# Fitting a nanobody to N-acetylglutamate synthase

An arginine projects from a helix of the target, N-acetylglutamate synthase from Posidoniimonas polymericola. The starting binder, a 121-residue nanobody, meets its charge with aspartates and surrounds it with hydrophobic side chains. All structures and binding outcomes here are computed rather than measured.

Target sequence: MRETGPVTANRGGPTGDPDGDLPGNKNPTAGKPSTPFSAMLTFHVNEPAHLDAFIALNEAWITEYFELEEGDRRLAADPGAIARSGGVVISAIEDGEVVGVGAVVPLEDGVCDFIRFAVDPSRRSQGIGRQIINLAIEHARAMGGKQLTLYTNTKLEAAQSLYKSLGFVVTHRGPHHEYRRPDLVMSLDL

Starting nanobody: QVQLQESGGGLVQPGGSLRLSCAASGRIFRRSDMSWFRQAPGKEREFVAVADGLIGKTFYADSVQGRFTVSRDDAKNTVYLQMNSLKPEDTAVYYCAISRSLDPFSAFDYWGQGTQVTVSS

Predicted structure:
Amino acid sequence: MRETGPVTANRGGPTGDPDGDLPGNKNPTAGKPSTPFSAMLTFHVNEPAHLDAFIALNEAWITEYFELEEGDRRLAADPGAIARSGGVVISAIEDGEVVGVGAVVPLEDGVCDFIRFAVDPSRRSQGIGRQIINLAIEHARAMGGKQLTLYTNTKLEAAQSLYKSLGFVVTHRGPHHEYRRPDLVMSLDL
Amino acid sequence: QVQLQESGGGLVQPGGSLRLSCAASGRIFRRSDMSWFRQAPGKEREFVAVADGLIGKTFYADSVQGRFTVSRDDAKNTVYLQMNSLKPEDTAVYYCAISRSLDPFSAFDYWGQGTQVTVSS
């Protein structure tokens, strides 16, 4: 799973802060601003109404960089399977739309996988991806997880930078990367 | 690590049947996908069947639907491929593969060495 977080191709030089937190002018002081309530970012877990967007956001970056594969089609046909297996699908909502998603699947022996991470490209650099990953970490801990792992590709540089900033470390580079998409495994001790 | 050992390949006449087995040594997560692929000479490796670990169902390539059945025995860490009504175009080296993750990268963590299936008239 990948966040299609900020593509930093346009930010070559030493970028000060890629975390995409709030812009510098986030301080409406008082009164009754009509915009803060409609722009409020909320997060949801295992909401069935968000599953179509969960699939669509992920297929967008997959088809931008790669091709859909059989596993993608099986998940798209039954995205509720993640929750039924004891996993969680996290969705971020802004202005009534799903703008970011990610999933945690518990395996065995304290291993959890973080998969299917995507942020709407128009909303990158606003900290949505970081917040989704932090929630994923919290859920993995609540599941009794000892390690949160993910697969990624060296082509997805912004996502790698985000994972590293949150403490993920590379644990494997694939010496036999016949696979079309992943060439890195990263993990976080919980 | 997991090592995979395929068996059950061989020479068979058209219309015949074979049953492939793939035994895994080592730990397999139950949510892993257990898959079969094949590669004919001069062609790219292609998907055949999967026992999907998350969804809990089996899925097949169109070319084998209705003729092949994949199954798994988690207690034995073994995946099987029952191949019926075999045709010459089923001739290939058959590989089993296991992926522990529903990663959109479709990375297969482990692959077997392959077993030859030859369907000749």

That arginine is target Arg74. Numbering runs sequentially along each chain, without an antibody scheme, and CDR1, CDR2 and CDR3 are the nanobody's binding loops. Each variant is made from, and compared with, the best design so far, called the baseline.

## Variant 1

Q: If Tyr110→Leu is made in CDR3, does predicted binding suffer?

A: No, it holds about steady, and the baseline stays. Neither side chain makes lasting contact with the target, which may explain the tolerance. As the pose shifts, binder Arg27 gains a salt bridge to target Glu108, while binder Ala107 leaves target Tyr151.

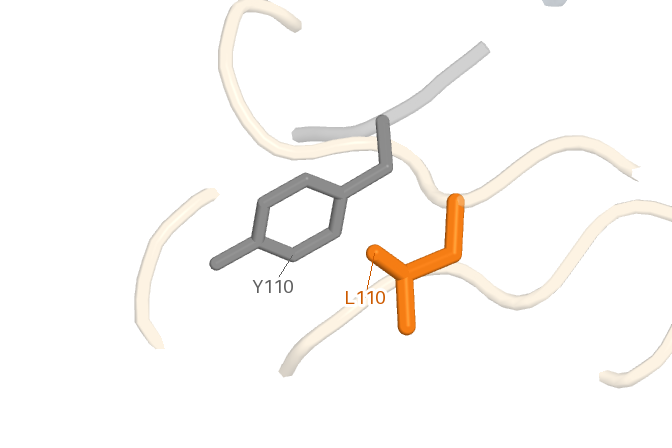
Tyr110→Leu, with the old side chain gray and the new one orange; target residues, blue in other close-ups, are too distant to appear. In every panel, a dashed line is a polar contact in that particular model; the text goes by what most predictions agree on, which may be fewer bonds.

## Variant 2

Q: Does Phe108→Leu in CDR3 bring stronger predicted binding than the baseline's?

A: No, modelled binding roughly matches it, so phenylalanine stays. In this pose, neither the ring nor its smaller replacement touches the target consistently.

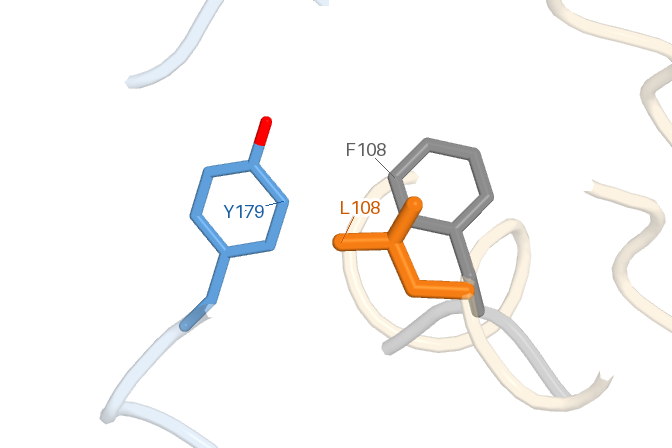
Phe108→Leu, shown with target Tyr179.

## Variant 3

Q: Is predicted binding enhanced by Leu102→Asp in CDR3?

A: No, it is greatly diminished. The backbone of Leu102 hydrogen-bonds to target Arg116, but with aspartate the nanobody has no reliable placement. A backbone bond does not itself require leucine, so the cost may come from putting a charge where a nonpolar group fits.

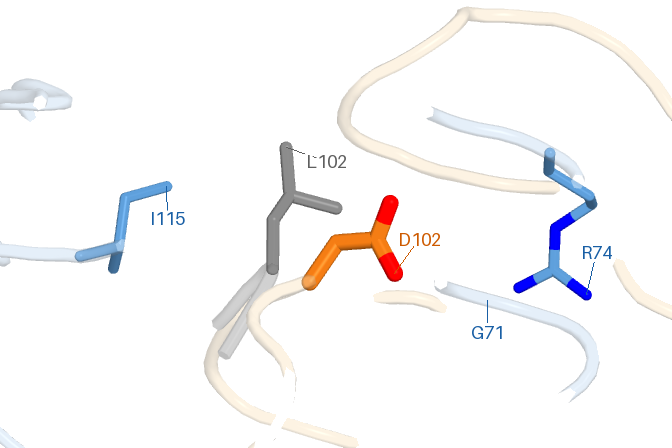
Leu102→Asp, with target Gly71, Arg74 and Ile115.

## Variant 4

Q: Would Pro104→Gly in CDR3 hurt predicted binding?

A: No, binding is predicted to improve, and this variant becomes the baseline. Proline rests against target Arg116 and makes a backbone hydrogen bond to target Arg181, whereas glycine only grazes target Glu69 and Gly71.

In the shifted pose, binder Arg31 meets target Leu107 and binder Arg100 hydrogen-bonds to target Tyr151, although binder Phe47 and Ala107 lose their packing against target Glu70 and Tyr151, respectively. Glycine's small size and flexible backbone may let the surrounding residues settle more favorably.

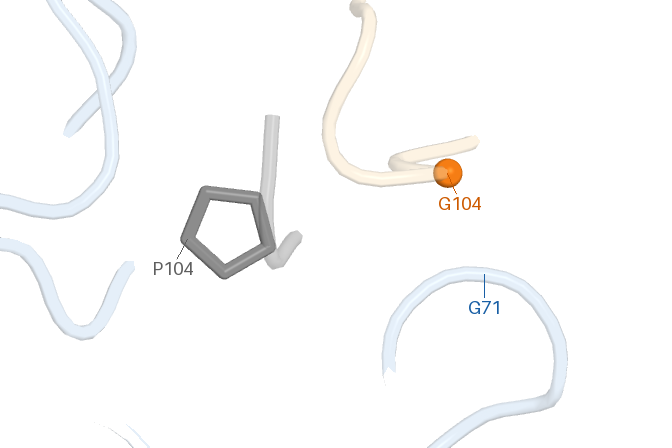
Pro104→Gly near target Gly71, with the old binder laid onto the new pose.

## Variant 5

Q: Does Phe59→Tyr in CDR2 produce stronger modelled binding?

A: No, it is about level with the baseline, which is retained. Both rings lie against target Arg74, so the added hydroxyl seems to offer little. The pose adjusts, with binder Phe47 and Phe105 gaining packing and binder Leu54 losing some.

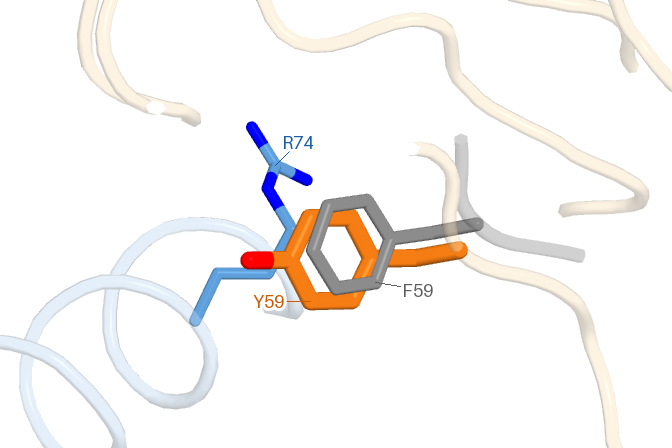
Phe59→Tyr beside target Arg74.

## Variant 6

Q: Is computed binding enhanced by Arg27→Asn in CDR1?

A: No, it is diminished. Arginine forms salt bridges with target Glu108 and Asp109, while the shorter, neutral asparagine finds no stable partner. This acidic patch appears to favor a long, positive side chain. The pose also moves, breaking the hydrogen bond from binder Arg100 to target Tyr151.

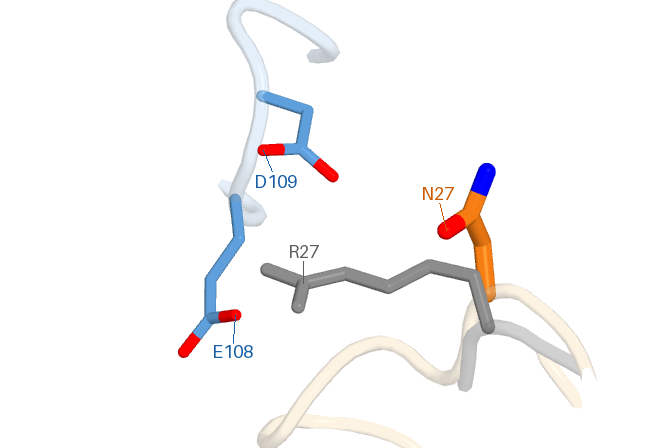
Arg27→Asn, with target Glu108 and Asp109.

## Variant 7

Q: If Leu54→Ile is made in CDR2, is binding expected to suffer?

A: No, it is expected to improve, and the substitution joins the baseline. Leucine touches target Ala81 and Ile82, and isoleucine at this stage keeps only Ala81. Meanwhile, a change of pose brings the binder's framework residue Phe47 against target Glu70. The differently branched side chain may seat the nanobody better, but its own contacts do not explain the gain.

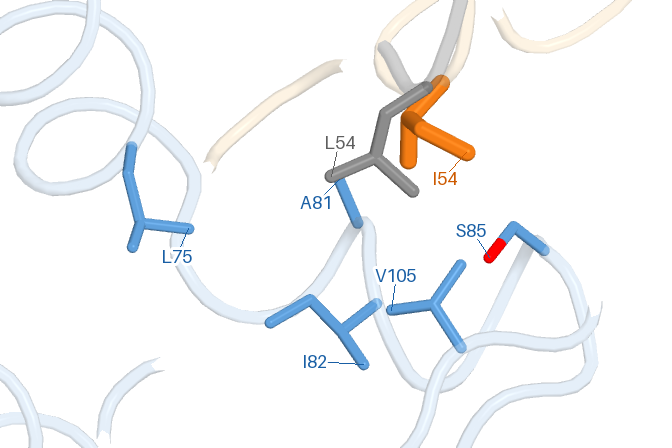
Leu54→Ile among target Leu75, Ala81, Ile82, Ser85 and Val105.

## Variant 8

Q: Does Arg31→Lys in CDR1 bring stronger predicted binding?

A: Yes, stronger binding is predicted, and lysine is carried forward. Like arginine, it hydrogen-bonds to the backbone of target Ser85 and Pro106 and leans on Ser85, and it also lies against target Leu107. Elsewhere, binder Phe108 reaches target Tyr179, while binder Arg27 loses packing against target Asp109. The slimmer cation may fit this spot better while preserving the polar contacts.

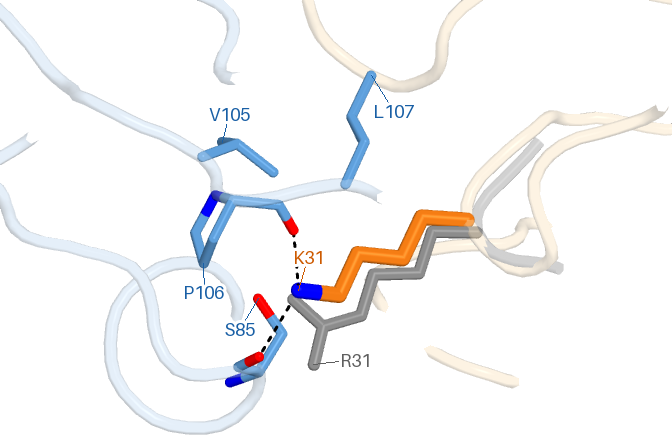
Arg31→Lys, with target Ser85, Val105, Pro106 and Leu107.

## Variant 9

Q: Is modelled binding enhanced by Gly104→Tyr in CDR3?

A: No, it falls sharply. In the current baseline, glycine's backbone hydrogen-bonds to target Arg181. Tyrosine gives up that bond and presses against target Arg116. Binder Arg30 loses its salt bridge to target Glu108, and binder Ala107 and Phe108 part from target Tyr151 and Tyr179, respectively. The bulky ring probably disturbs the loop's fit.

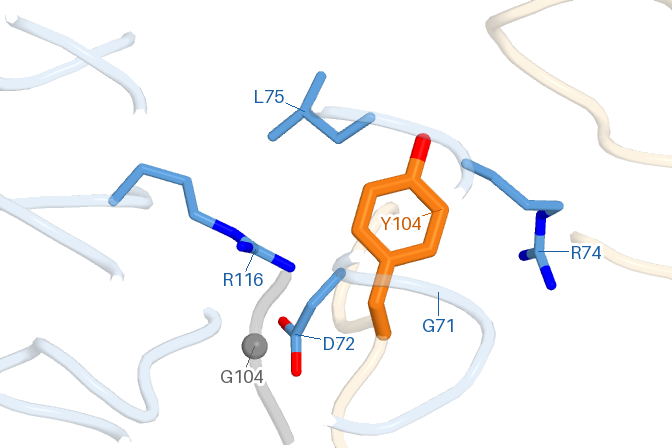
Gly104→Tyr near target Gly71, Asp72 and Arg116, with the old binder laid onto the new pose.

## Variant 10

Q: Would predicted binding suffer with Asp103→Lys in CDR3?

A: Yes, it would. Aspartate sits against target Ile115, whereas lysine lies on target Tyr151. Binder Ala107 loses its own contact with that tyrosine, and binder Phe108 leaves target Tyr179. The longer side chain may displace its neighbors, though length and charge change together and their effects cannot be separated.

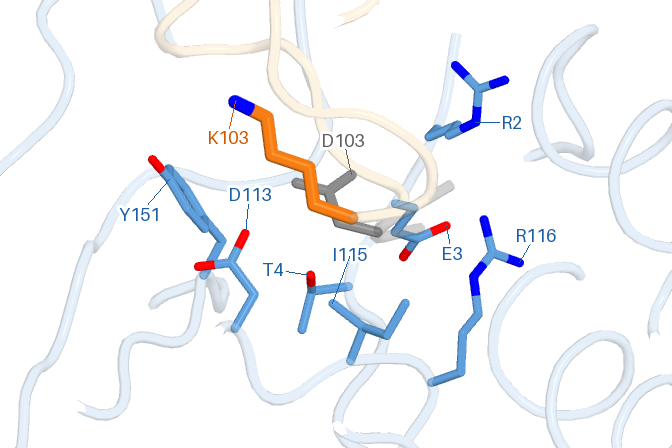
Asp103→Lys, with target Arg2, Ile115, Arg116 and Tyr151.

## Variant 11

Q: Does Asp52→Asn in CDR2 give stronger computed binding than the baseline's?

A: No, it weakens greatly, and no dependable pose emerges. Asp52 forms a salt bridge with target Arg74. Asparagine is almost the same size but neutral, which suggests that the negative charge is what matters.

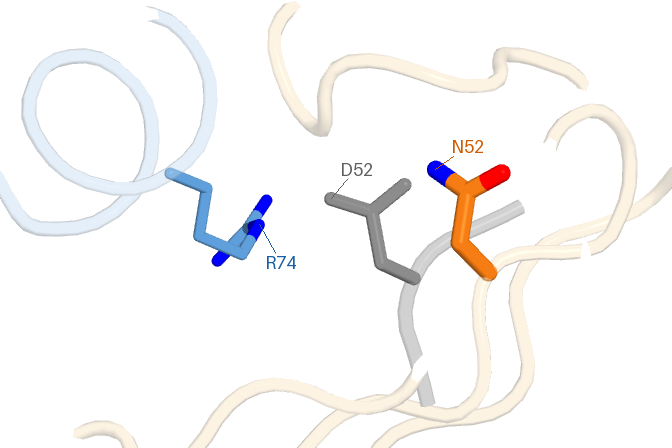
Asp52→Asn beside target Arg74.

## Variant 12

Q: If Ile55→Val is made in CDR2, does modelled binding suffer?

A: Yes, severely. Isoleucine nestles against target Arg74 and Ala81, while the valine variant cannot be placed with confidence. Being one carbon smaller, valine may fail to span those residues, although without a pose the size of the loss is hard to explain.

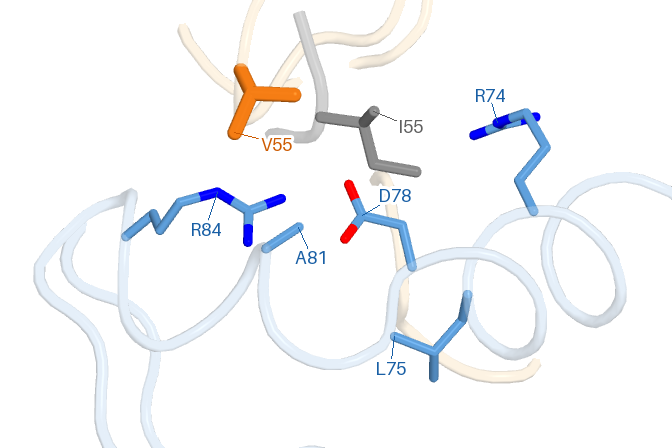
Ile55→Val, with target Arg74, Leu75, Asp78 and Ala81.

## Variant 13

Q: Is predicted binding enhanced by Phe105→Gln in CDR3?

A: No, it is much diminished. The ring fills a pocket lined by target Trp61, Tyr151, Thr152, Leu156, Arg181, Pro182 and the stretch from Arg2 to Thr4. Glutamine holds no lasting contact, and the pose shifts, separating binder Leu102 from target Leu75 and binder Ala107 from target Tyr151. A flexible polar amide seems a poor replacement for a broad hydrophobic surface.

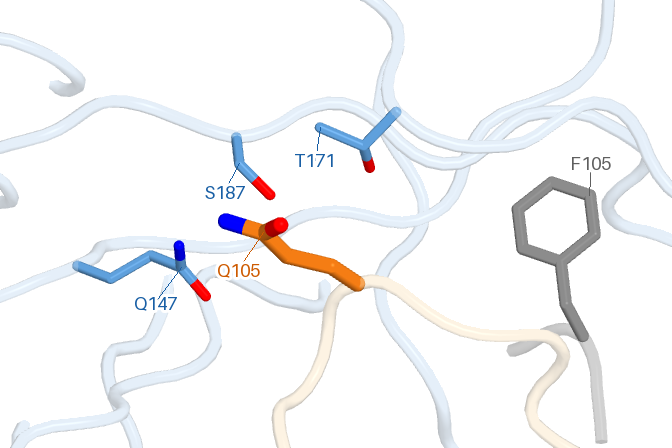
Phe105→Gln with target Gln147, Thr171 and Ser187, the old binder laid onto the new pose.

## Variant 14

Q: Does Arg100→Ser in CDR3 strengthen predicted binding?

A: No, it becomes far weaker. Arginine forms a salt bridge with target Asp113 and stretches along target Leu107 and Tyr151, whereas serine merely brushes target Gly5 and Tyr151. In the altered pose, binder Lys31 and Ser101 gain packing, but binder Phe47 and Leu102 lose contacts. Both reach and charge probably count here.

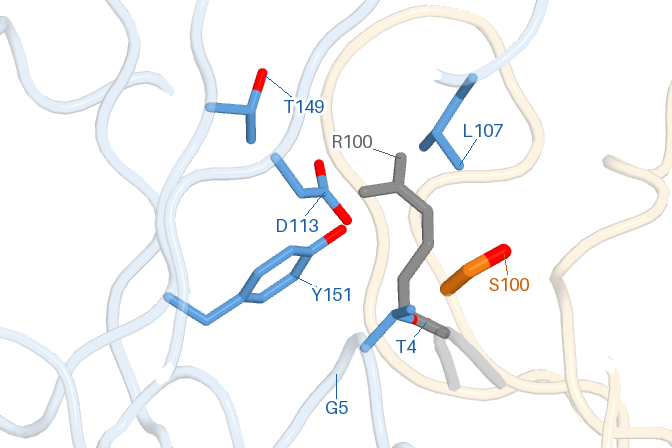
Arg100→Ser, with target Leu107, Asp113, Thr149 and Tyr151.

## Variant 15

Q: Would Gly104→Leu in CDR3 harm computed binding?

A: Yes, by a wide margin. Leucine keeps the backbone hydrogen bond to target Arg181 and adds contact with target Trp61, yet the pose moves and binder Phe105 loses touch with target Thr152. Since proline and tyrosine also trail glycine, limited room or a need for backbone freedom is a likelier explanation than any single bond.

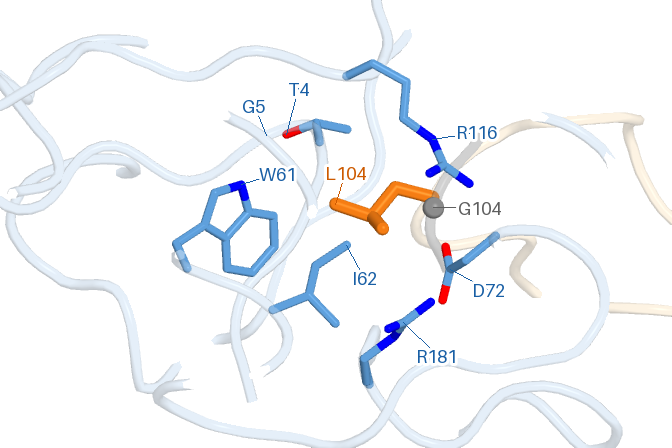
Gly104→Leu, with target Trp61, Asp72, Arg116 and Arg181.

## Variant 16

Q: Is binding expected to be enhanced by Phe105→Asp in CDR3?

A: No, it is expected to drop steeply. The ring's pocket contacts vanish, and aspartate ends up near target Glu69, where the like charges probably repel. As the pose shifts, binder Asp103 trades target Ile115 for target Arg2, and binder Gly104 loses its bond to target Arg181. Neutral glutamine also fares badly here, so lost hydrophobic packing is the likely shared cause.

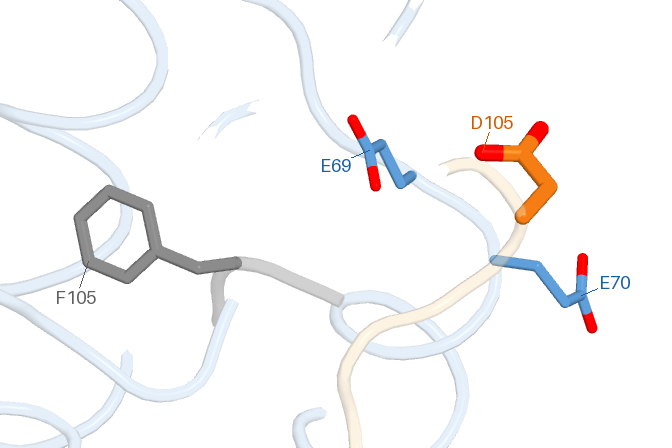
Phe105→Asp near target Glu69 and Glu70, with the old binder laid onto the new pose.

## The resulting design

The best design is variant 8, which carries Arg31→Lys + Leu54→Ile + Pro104→Gly. It is predicted to bind far better than the starting nanobody, and its interface is modelled with confidence.

Final sequence: QVQLQESGGGLVQPGGSLRLSCAASGRIFRKSDMSWFRQAPGKEREFVAVADGIIGKTFYADSVQGRFTVSRDDAKNTVYLQMNSLKPEDTAVYYCAISRSLDGFSAFDYWGQGTQVTVSS

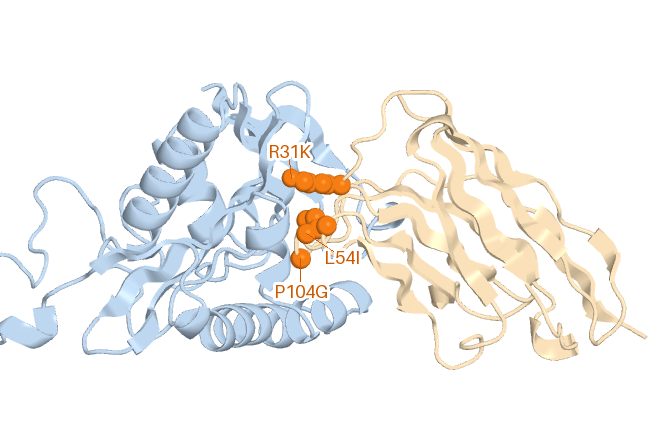
The whole final complex, with the target pale blue, the binder pale orange and the side chains that differ from the start as orange spheres.

## What this target wants from a binder

Around target Arg74, the predictions favor negative charge within hydrophobic packing, particularly binder Asp52 and Ile55. Binder position 59 accepts phenylalanine or tyrosine, and position 54 prefers isoleucine to leucine. Positive side chains suit other patches: binder Arg27 at target Asp109, binder Lys31 at the backbone of target Ser85 and Pro106, and binder Arg100 at target Asp113.

In CDR3, the predictions favor Phe105 in the pocket around target Trp61 and Tyr151, preceded by binder Leu102, Asp103 and a small, flexible Gly104. Binder position 110 tolerates leucine. So does position 108 in the starting pose, but Phe108 contacts the target in the final design, so that tolerance may not persist.

On the binder, the predictions argue against bulk at 104, polar replacements at 105, aspartate at 102, lysine at 103, a shorter side chain at 55, and removing the charge at 27, 52 or 100.